User: The target is a phosphopantetheine-binding protein from Actinomycetes.

Target sequence: MDDAVLEKVIRRHLKNLPEDQELAPEASLKELGLDSMKAVELLFDLEDELGIALPDNAMTRETFATPASLKQVLLDAAAVS

Starting antibody Fv: VH: EVQLQQSGPVLVKPGASVKISCKASGYTFTSYDMHWVRQSNGKSLEWIGRIRPRYGRASYKHNFKDKASLTVDKSSSTAYMELHSLTSEDSAVYYCARFQGGYWGQGTTLTVSS VL: QAVVTQESALTTSPGETVTLTCRSSTGAVTTSNNANWVQEKPDHLFTGLIAGTSNRLPGVPARFSGSLIGDKAALTITGAQTEDEAIYFCALLSNKLWVFGGGTKLTVL

In silico complex, binder last:
Amino acid sequence: MDDAVLEKVIRRHLKNLPEDQELAPEASLKELGLDSMKAVELLFDLEDELGIALPDNAMTRETFATPASLKQVLLDAAAVS
Amino acid sequence: EVQLQQSGPVLVKPGASVKISCKASGYTFTSYDMHWVRQSNGKSLEWIGRIRPRYGRASYKHNFKDKASLTVDKSSSTAYMELHSLTSEDSAVYYCARFQGGYWGQGTTLTVSS
Amino acid sequence: QAVVTQESALTTSPGETVTLTCRSSTGAVTTSNNANWVQEKPDHLFTGLIAGTSNRLPGVPARFSGSLIGDKAALTITGAQTEDEAIYFCALLSNKLWVFGGGTKLTVL
């Protein structure tokens, strides 16, 4: 997984992160402006950009809590077969 | 065992529409994209599009967006591709595939002949 | 729009190591292109070998591996076998759309 692409896609859906500020892996995406509508848009954008589908059990609030939690779920989905 | 079973071969006249089915078994249907690919002249592969069964959300290669319509029936774990306004250039073998896992259907031969 | 290019044909011998490559017209292939490798055997028998650049898919022999080599995706068969004679396609994800290469015919003599 290309971390630069993941971060670029996540940033497109955040309202409250200055362009020159680092997106920390533990940062609250909700506090950075990821509301429920943006979370759905982020999900579709990530799945299209990375070419993977998230499994049903990964569609949780914890998944979208931080960049790290989202990355881990995406890595797990990419490895599953 | 994951299996993708496609509907049988189809012979139609130009201008017709056809609907090809792909029944999935052996896995959770809503957890993976279903892709559609065609092979013309036994050589090249063209990606047509994919559908995300959980949401019914489809994406298409630009030249297929008016040619193909992708749908699913979650209750039967079956994906469908409808092909419209067929011409002889659409004659090919059509495949459904789950790229995650590397599973392909057996193919559906479509012959468009006057 | 991306064009994906593969060797049209390669010849190897049983026991040899052979590498097939997959190039994108839009630039270097990265893990973001989610390179997939698919084997076609007679009669229209398609099996996925590699997904996500390097992830060997279920049931695929260990002699198959995927990687990035320079600016290309690569499929390496370490210790080729006669049953590996087949056509190998790569597919790359580019701008949210999948693009197949033209396929490489591998002959094992």

Advisor: Every structure and binding outcome here is a computed prediction, not a measurement.

User: With each chain numbered sequentially, heavy R54 in CDR-H2 packs against target D56 and forms a salt bridge with it, while heavy R57 touches target F44 and pairs with D48. Does heavy R54Y + R57M weaken the interaction?

Advisor: Yes, it greatly weakens the predicted interaction, so the starting design stays the baseline. The variant has no reliable pose. Removing two positive charges opposite acidic residues is a plausible cause, though neither mutation can be blamed individually.

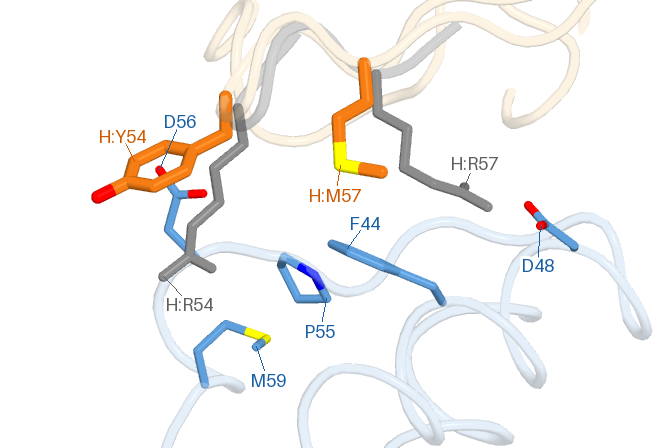
Heavy R54Y + R57M is overlaid on the earlier pose near target F44, D48 and D56, with old side chains gray, new ones orange and target residues blue. Only one of the repeated predictions is pictured each time, with dashes for its possible hydrogen bonds; the text goes by what most predictions agree on, which may be fewer bonds.

User: Heavy S31 in CDR-H1 rests against target P55, and heavy Y55 in CDR-H2 against target F44. Would you keep heavy S31Y + Y55W or drop it?

Advisor: Either way; predicted binding hardly shifts, and the baseline stands. Heavy Y31 touches target P55 and D56, while heavy W55 stays on target F44. Heavy Q100 gains contact with target V80, but light T31 loses its hydrogen bond to the target D2 backbone. These changes may offset one another.

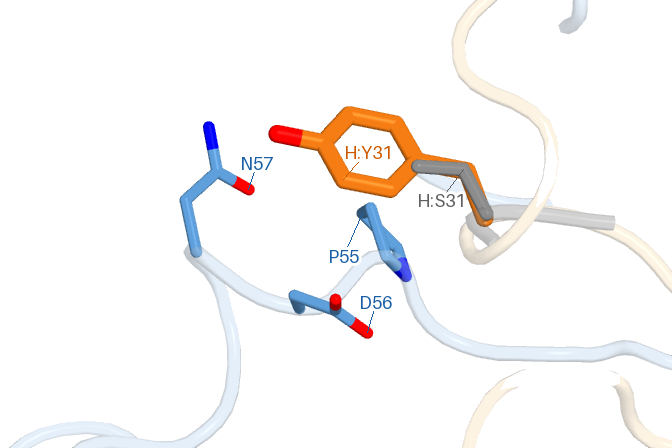
Heavy S31Y is shown with target P55, D56 and N57.

User: Next to heavy S31, which touches target P55, heavy Y32 lies against target V80. Describe the binding consequence of heavy S31D + Y32F.

Advisor: Improvement, as predicted, and both mutations enter the baseline. Heavy D31 still touches target P55 and hydrogen-bonds to the D56 backbone, despite the nearby like charge. Heavy F32 keeps target V80. Heavy R52 and R54 gain hydrogen bonds to the backbones of target E47 and L54, respectively, while light T31 loses its bond to target D2. The added backbone bonds may explain the gain, but the credit belongs to the pair.

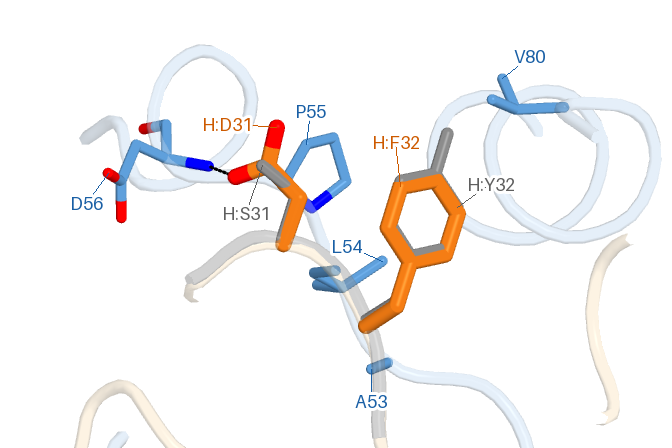
Heavy S31D + Y32F is shown with target P55, D56 and V80.

User: Heavy R54 now engages target D56 and the L54 backbone, and light L93 in CDR-L3 sits against target L50. With heavy R54M + light L93H, would the complex be more or less stable?

Advisor: Far less stable in the prediction, so neither is carried forward. The binder cannot be placed with confidence. Both variants that replace heavy R54 fare badly, suggesting that its salt bridge matters, but each includes another mutation that could be responsible.

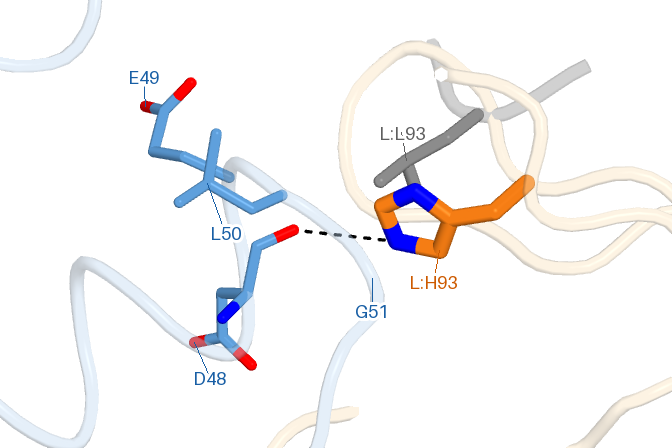
Light L93H is shown with target D48, E49, L50 and G51.

User: Heavy Y55 contacts target F44. Does heavy Y55F weaken the interaction?

Advisor: No, the modelled interaction is essentially unaffected, and the baseline keeps tyrosine. Heavy F55 touches target L43 and F44, while heavy R54 exchanges its bond to the target L54 backbone for contact with M59. The tyrosine hydroxyl appears dispensable.

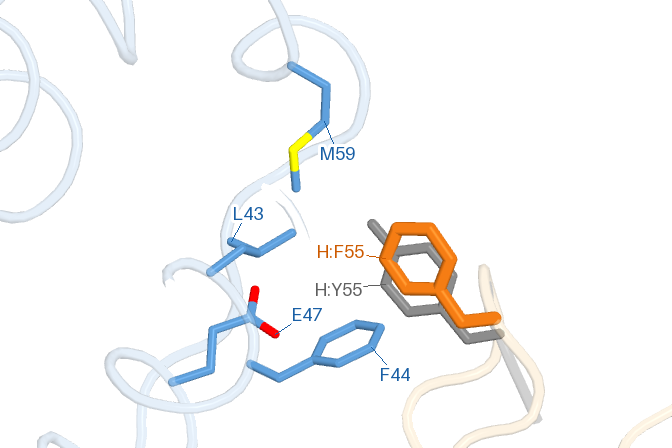
Heavy Y55F is shown with target L43, F44, E47 and M59.

User: Heavy Y103 in CDR-H3 grazes target S81, and light S32 in CDR-L1 only brushes target D2, V5 and E49. Would you keep heavy Y103N + light S32R or drop it?

Advisor: Drop it; predicted binding suffers severely. No trustworthy pose emerges, and the faint original contacts do not explain such a large loss or reveal which mutation causes it.

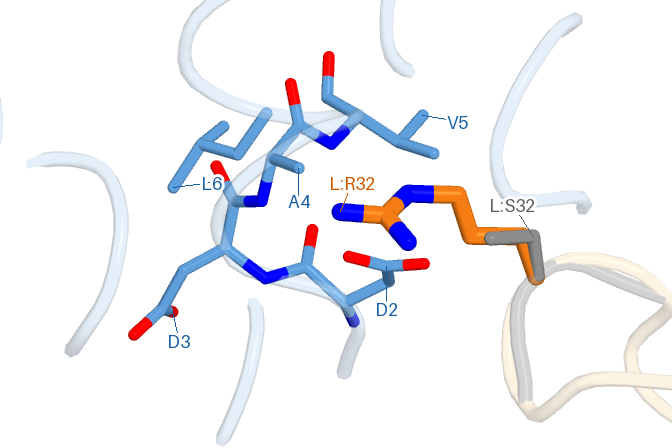
Light S32R is overlaid on the earlier pose near target D2, D3 and V5.

User: Heavy D33 in CDR-H1 makes only marginal contact with target A53. What is the binding consequence of heavy D33F?

Advisor: Improvement, according to the prediction, and it joins the baseline. Heavy F33 nestles against target E47, G51, I52 and A53. Heavy R52 gains contact with target A53 and a bond to the L54 backbone, giving up its E47 backbone bond and a salt bridge with D48. The ring probably fills underused space, and removing a negative charge near an acidic patch may also help.

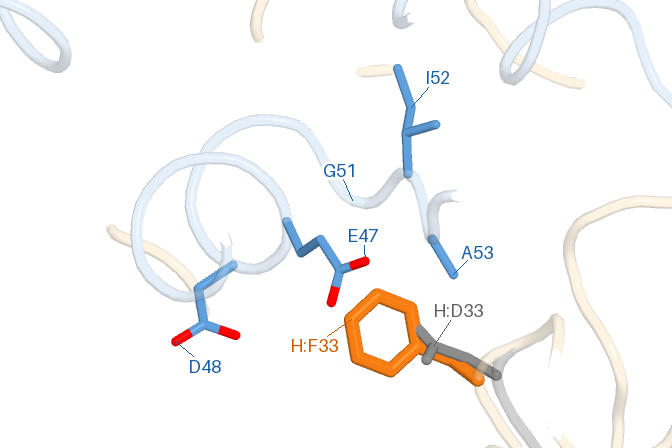
Heavy D33F is shown with target E47, G51, I52 and A53.

User: Heavy R98 in CDR-H3 hydrogen-bonds to the backbone of S81, the target's last residue. With heavy R98V, would the complex be more or less stable?

Advisor: Less stable, as modelled, so arginine stays. Heavy V98 has no consistent contact with the target, probably because valine is short and its side chain cannot donate a hydrogen bond.

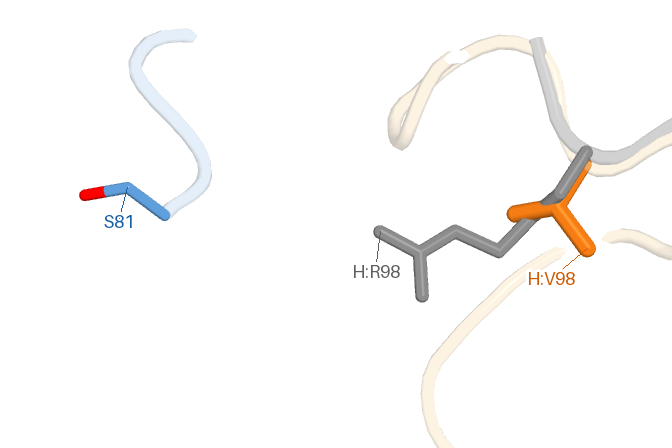
Heavy R98V is shown with target S81.

User: Does heavy R98A, replacing that same partner of the target S81 backbone, weaken the interaction?

Advisor: Yes, it weakens the predicted interaction, and the baseline is unchanged. Heavy A98 also fails to hold the target, although light T31 picks up target M1. With both valine and alanine falling short, losing arginine's reach and hydrogen bonding is a likelier cause than valine's branched shape.

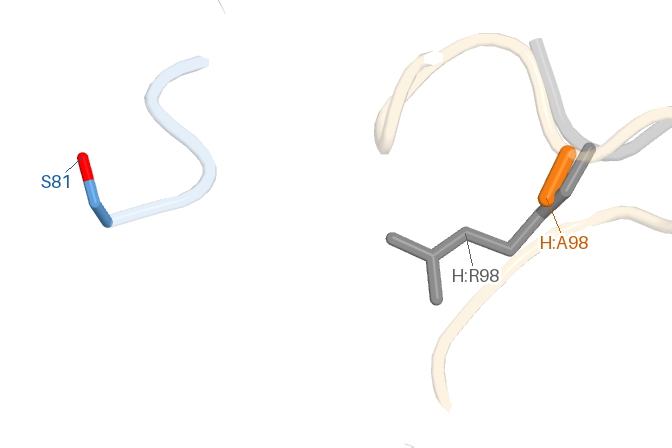
Heavy R98A is shown with target S81.

User: In the current baseline, light T31 in CDR-L1 again hydrogen-bonds to the target D2 backbone. Would you keep light T31L or drop it?

Advisor: Either way; computed binding is about the same, so threonine remains. Light L31 just brushes target M1, while light S32 gains contact with target D2. This bond comes and goes between designs and seems to contribute little.

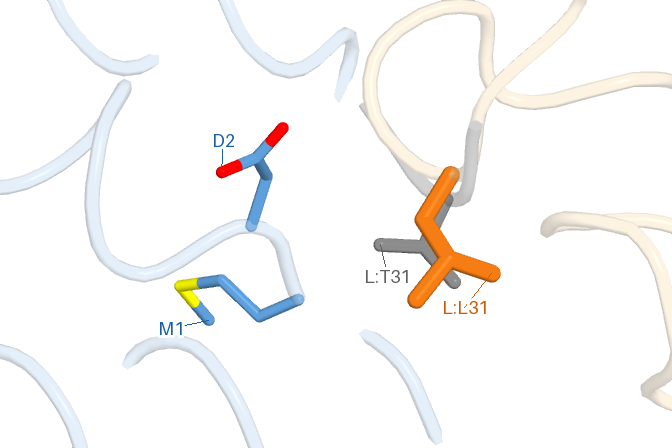
Light T31L is shown with target M1 and D2.

User: Light L93 rests against target L50. Give the binding consequence of light L93Y.

Advisor: Decline, and a large one in the prediction, so leucine stays. Light Y93 touches target D48, L50 and G51 and hydrogen-bonds to the D48 backbone. However, light K96 loses its salt bridge with target D45, along with its proximity to R12, and heavy R98 loses its bond to target S81. The bulkier ring may make its own contacts at the expense of more valuable ones.

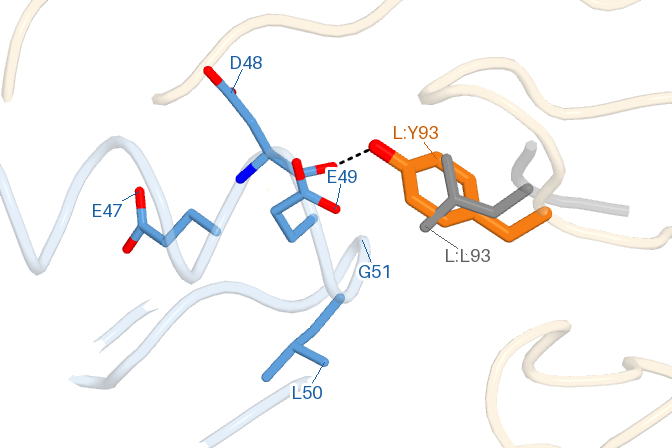
Light L93Y is shown with target D48, L50 and G51.

User: Heavy G101 in CDR-H3 scarcely reaches target S81. If heavy G101F went in, would the complex be more or less stable?

Advisor: Much less stable, by prediction, and glycine is retained. Heavy F101 finds no lasting target contact. Heavy R52 loses its packing against target E47, and heavy Q100 its bond to the target A53 backbone. The loop may need glycine's small size or backbone flexibility.

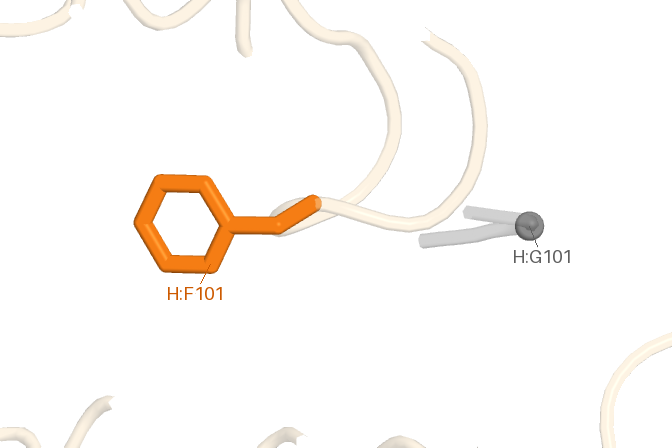
Heavy G101F is shown with the old binder overlaid on the new pose and no target residue close enough to draw.

User: Light K96 in CDR-L3 forms a salt bridge with target D45, lies against D48 and E49, and sits near the like-charged R12. Does light K96Y weaken the interaction?

Advisor: Yes, the predicted interaction weakens sharply, so lysine stays. Light Y96 still touches target D48 and E49 and adds a hydrogen bond to E49, but the salt bridge is gone. A positive charge among these acids seems worth more than relief from target R12.

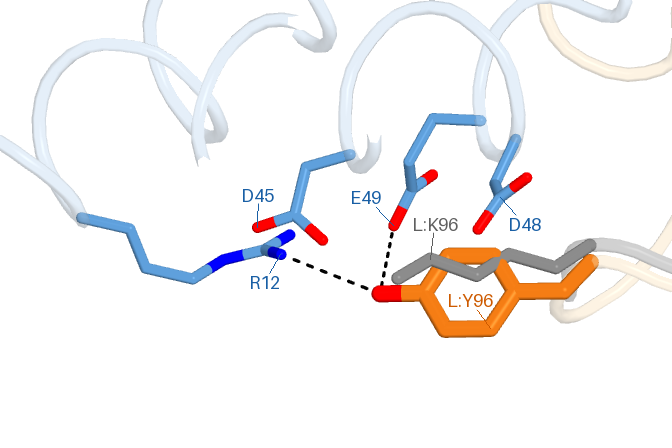
Light K96Y is shown with target R12, D45, D48 and E49.

User: Light L57 in CDR-L2 has no regular contact with the target. Would you keep light L57W or drop it?

Advisor: Keep it; predicted binding improves, making this the baseline. Light W57 reaches target S81. Heavy Q100 trades its bond to the target A53 backbone for bonds to the A78 and V80 backbones, plus packing against A78. The large ring may help settle the target's C-terminal end against CDR-H3.

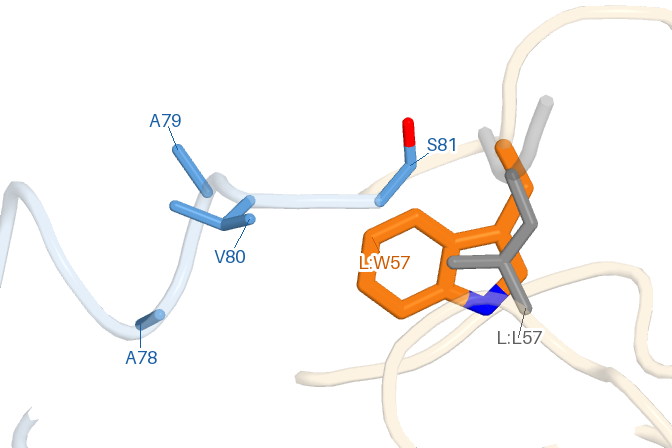
Light L57W is shown with target A78, A79, V80 and S81.

User: Heavy R52 in CDR-H2 touches target E47 and A53, with a salt bridge to E47 and a hydrogen bond to the L54 backbone. Light P58 in CDR-L2 touches target S81. What does heavy R52N + light P58N do to binding?

Advisor: Decline, as computed, so the baseline holds. The binder adopts a different pose, with heavy N52 hydrogen-bonding to target D45 and D48 and resting against D48, while light N58 makes no steady contact. The old residues may help fix the original orientation, but their roles cannot be separated here.

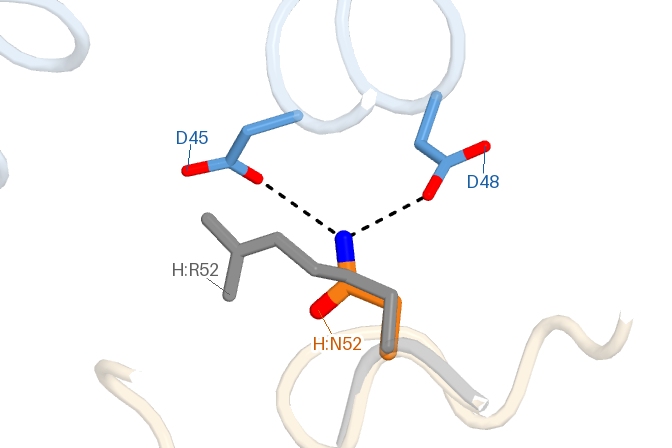
Heavy R52N is shown near target D45 and D48, with the old binder overlaid on the new pose.

User: Heavy Y55 now lies against target L43 and F44. With heavy Y55D, would the complex be more or less stable?

Advisor: About equally stable in the prediction, and tyrosine stays. Heavy D55 only grazes target F44. Heavy R52 gains packing against target F44 but loses it at E47 and A53, along with the L54 backbone bond, and the light S32 backbone bonds to target D2. Since aspartate and phenylalanine are tolerated, as is tryptophan within a pair, this position appears permissive.

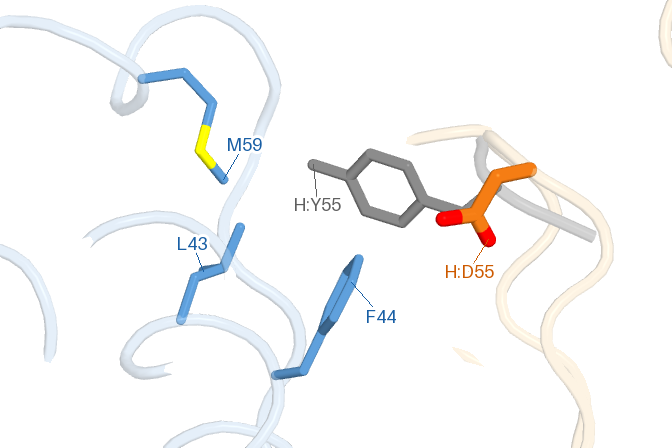
Heavy Y55D is shown with target L43, F44 and M59.

User: Which design is best overall?

Advisor: The one carrying heavy S31D + Y32F + D33F + light L57W. Its predicted binding is far better than the starting design's, and its interface is modelled with confidence.

Final sequence: VH: EVQLQQSGPVLVKPGASVKISCKASGYTFTDFFMHWVRQSNGKSLEWIGRIRPRYGRASYKHNFKDKASLTVDKSSSTAYMELHSLTSEDSAVYYCARFQGGYWGQGTTLTVSS VL: QAVVTQESALTTSPGETVTLTCRSSTGAVTTSNNANWVQEKPDHLFTGLIAGTSNRWPGVPARFSGSLIGDKAALTITGAQTEDEAIYFCALLSNKLWVFGGGTKLTVL

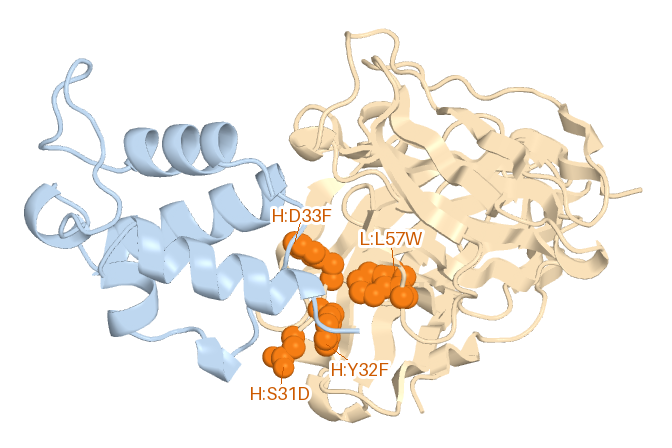
The whole final complex shows the target in pale blue and the binder in pale orange, with side chains that differ from the start as orange spheres.

User: What does this target want from a binder?

Advisor: The predictions favor positive side chains facing its acidic surface: heavy R50 and R57 at target D48, heavy R52 at target E47, heavy R54 at target D56, and light K96 at target D45. Of these, only light K96 is tested alone, and heavy R50 is never varied.

They also favor aromatic rings where contact is sparse, with heavy F33 against target E47 and G51 to A53, and light W57 against target S81. Heavy R98 and Q100 supply hydrogen bonds to the target's C-terminal backbone, while heavy D31 and F32 are favored as a pair beside target P55 and V80.

Heavy position 55 and light position 31 tolerate the changes tried. The predictions argue against stripping the positive charges, shortening heavy R98, or putting bulky rings at heavy G101 or light L93, even when a ring makes new contacts of its own.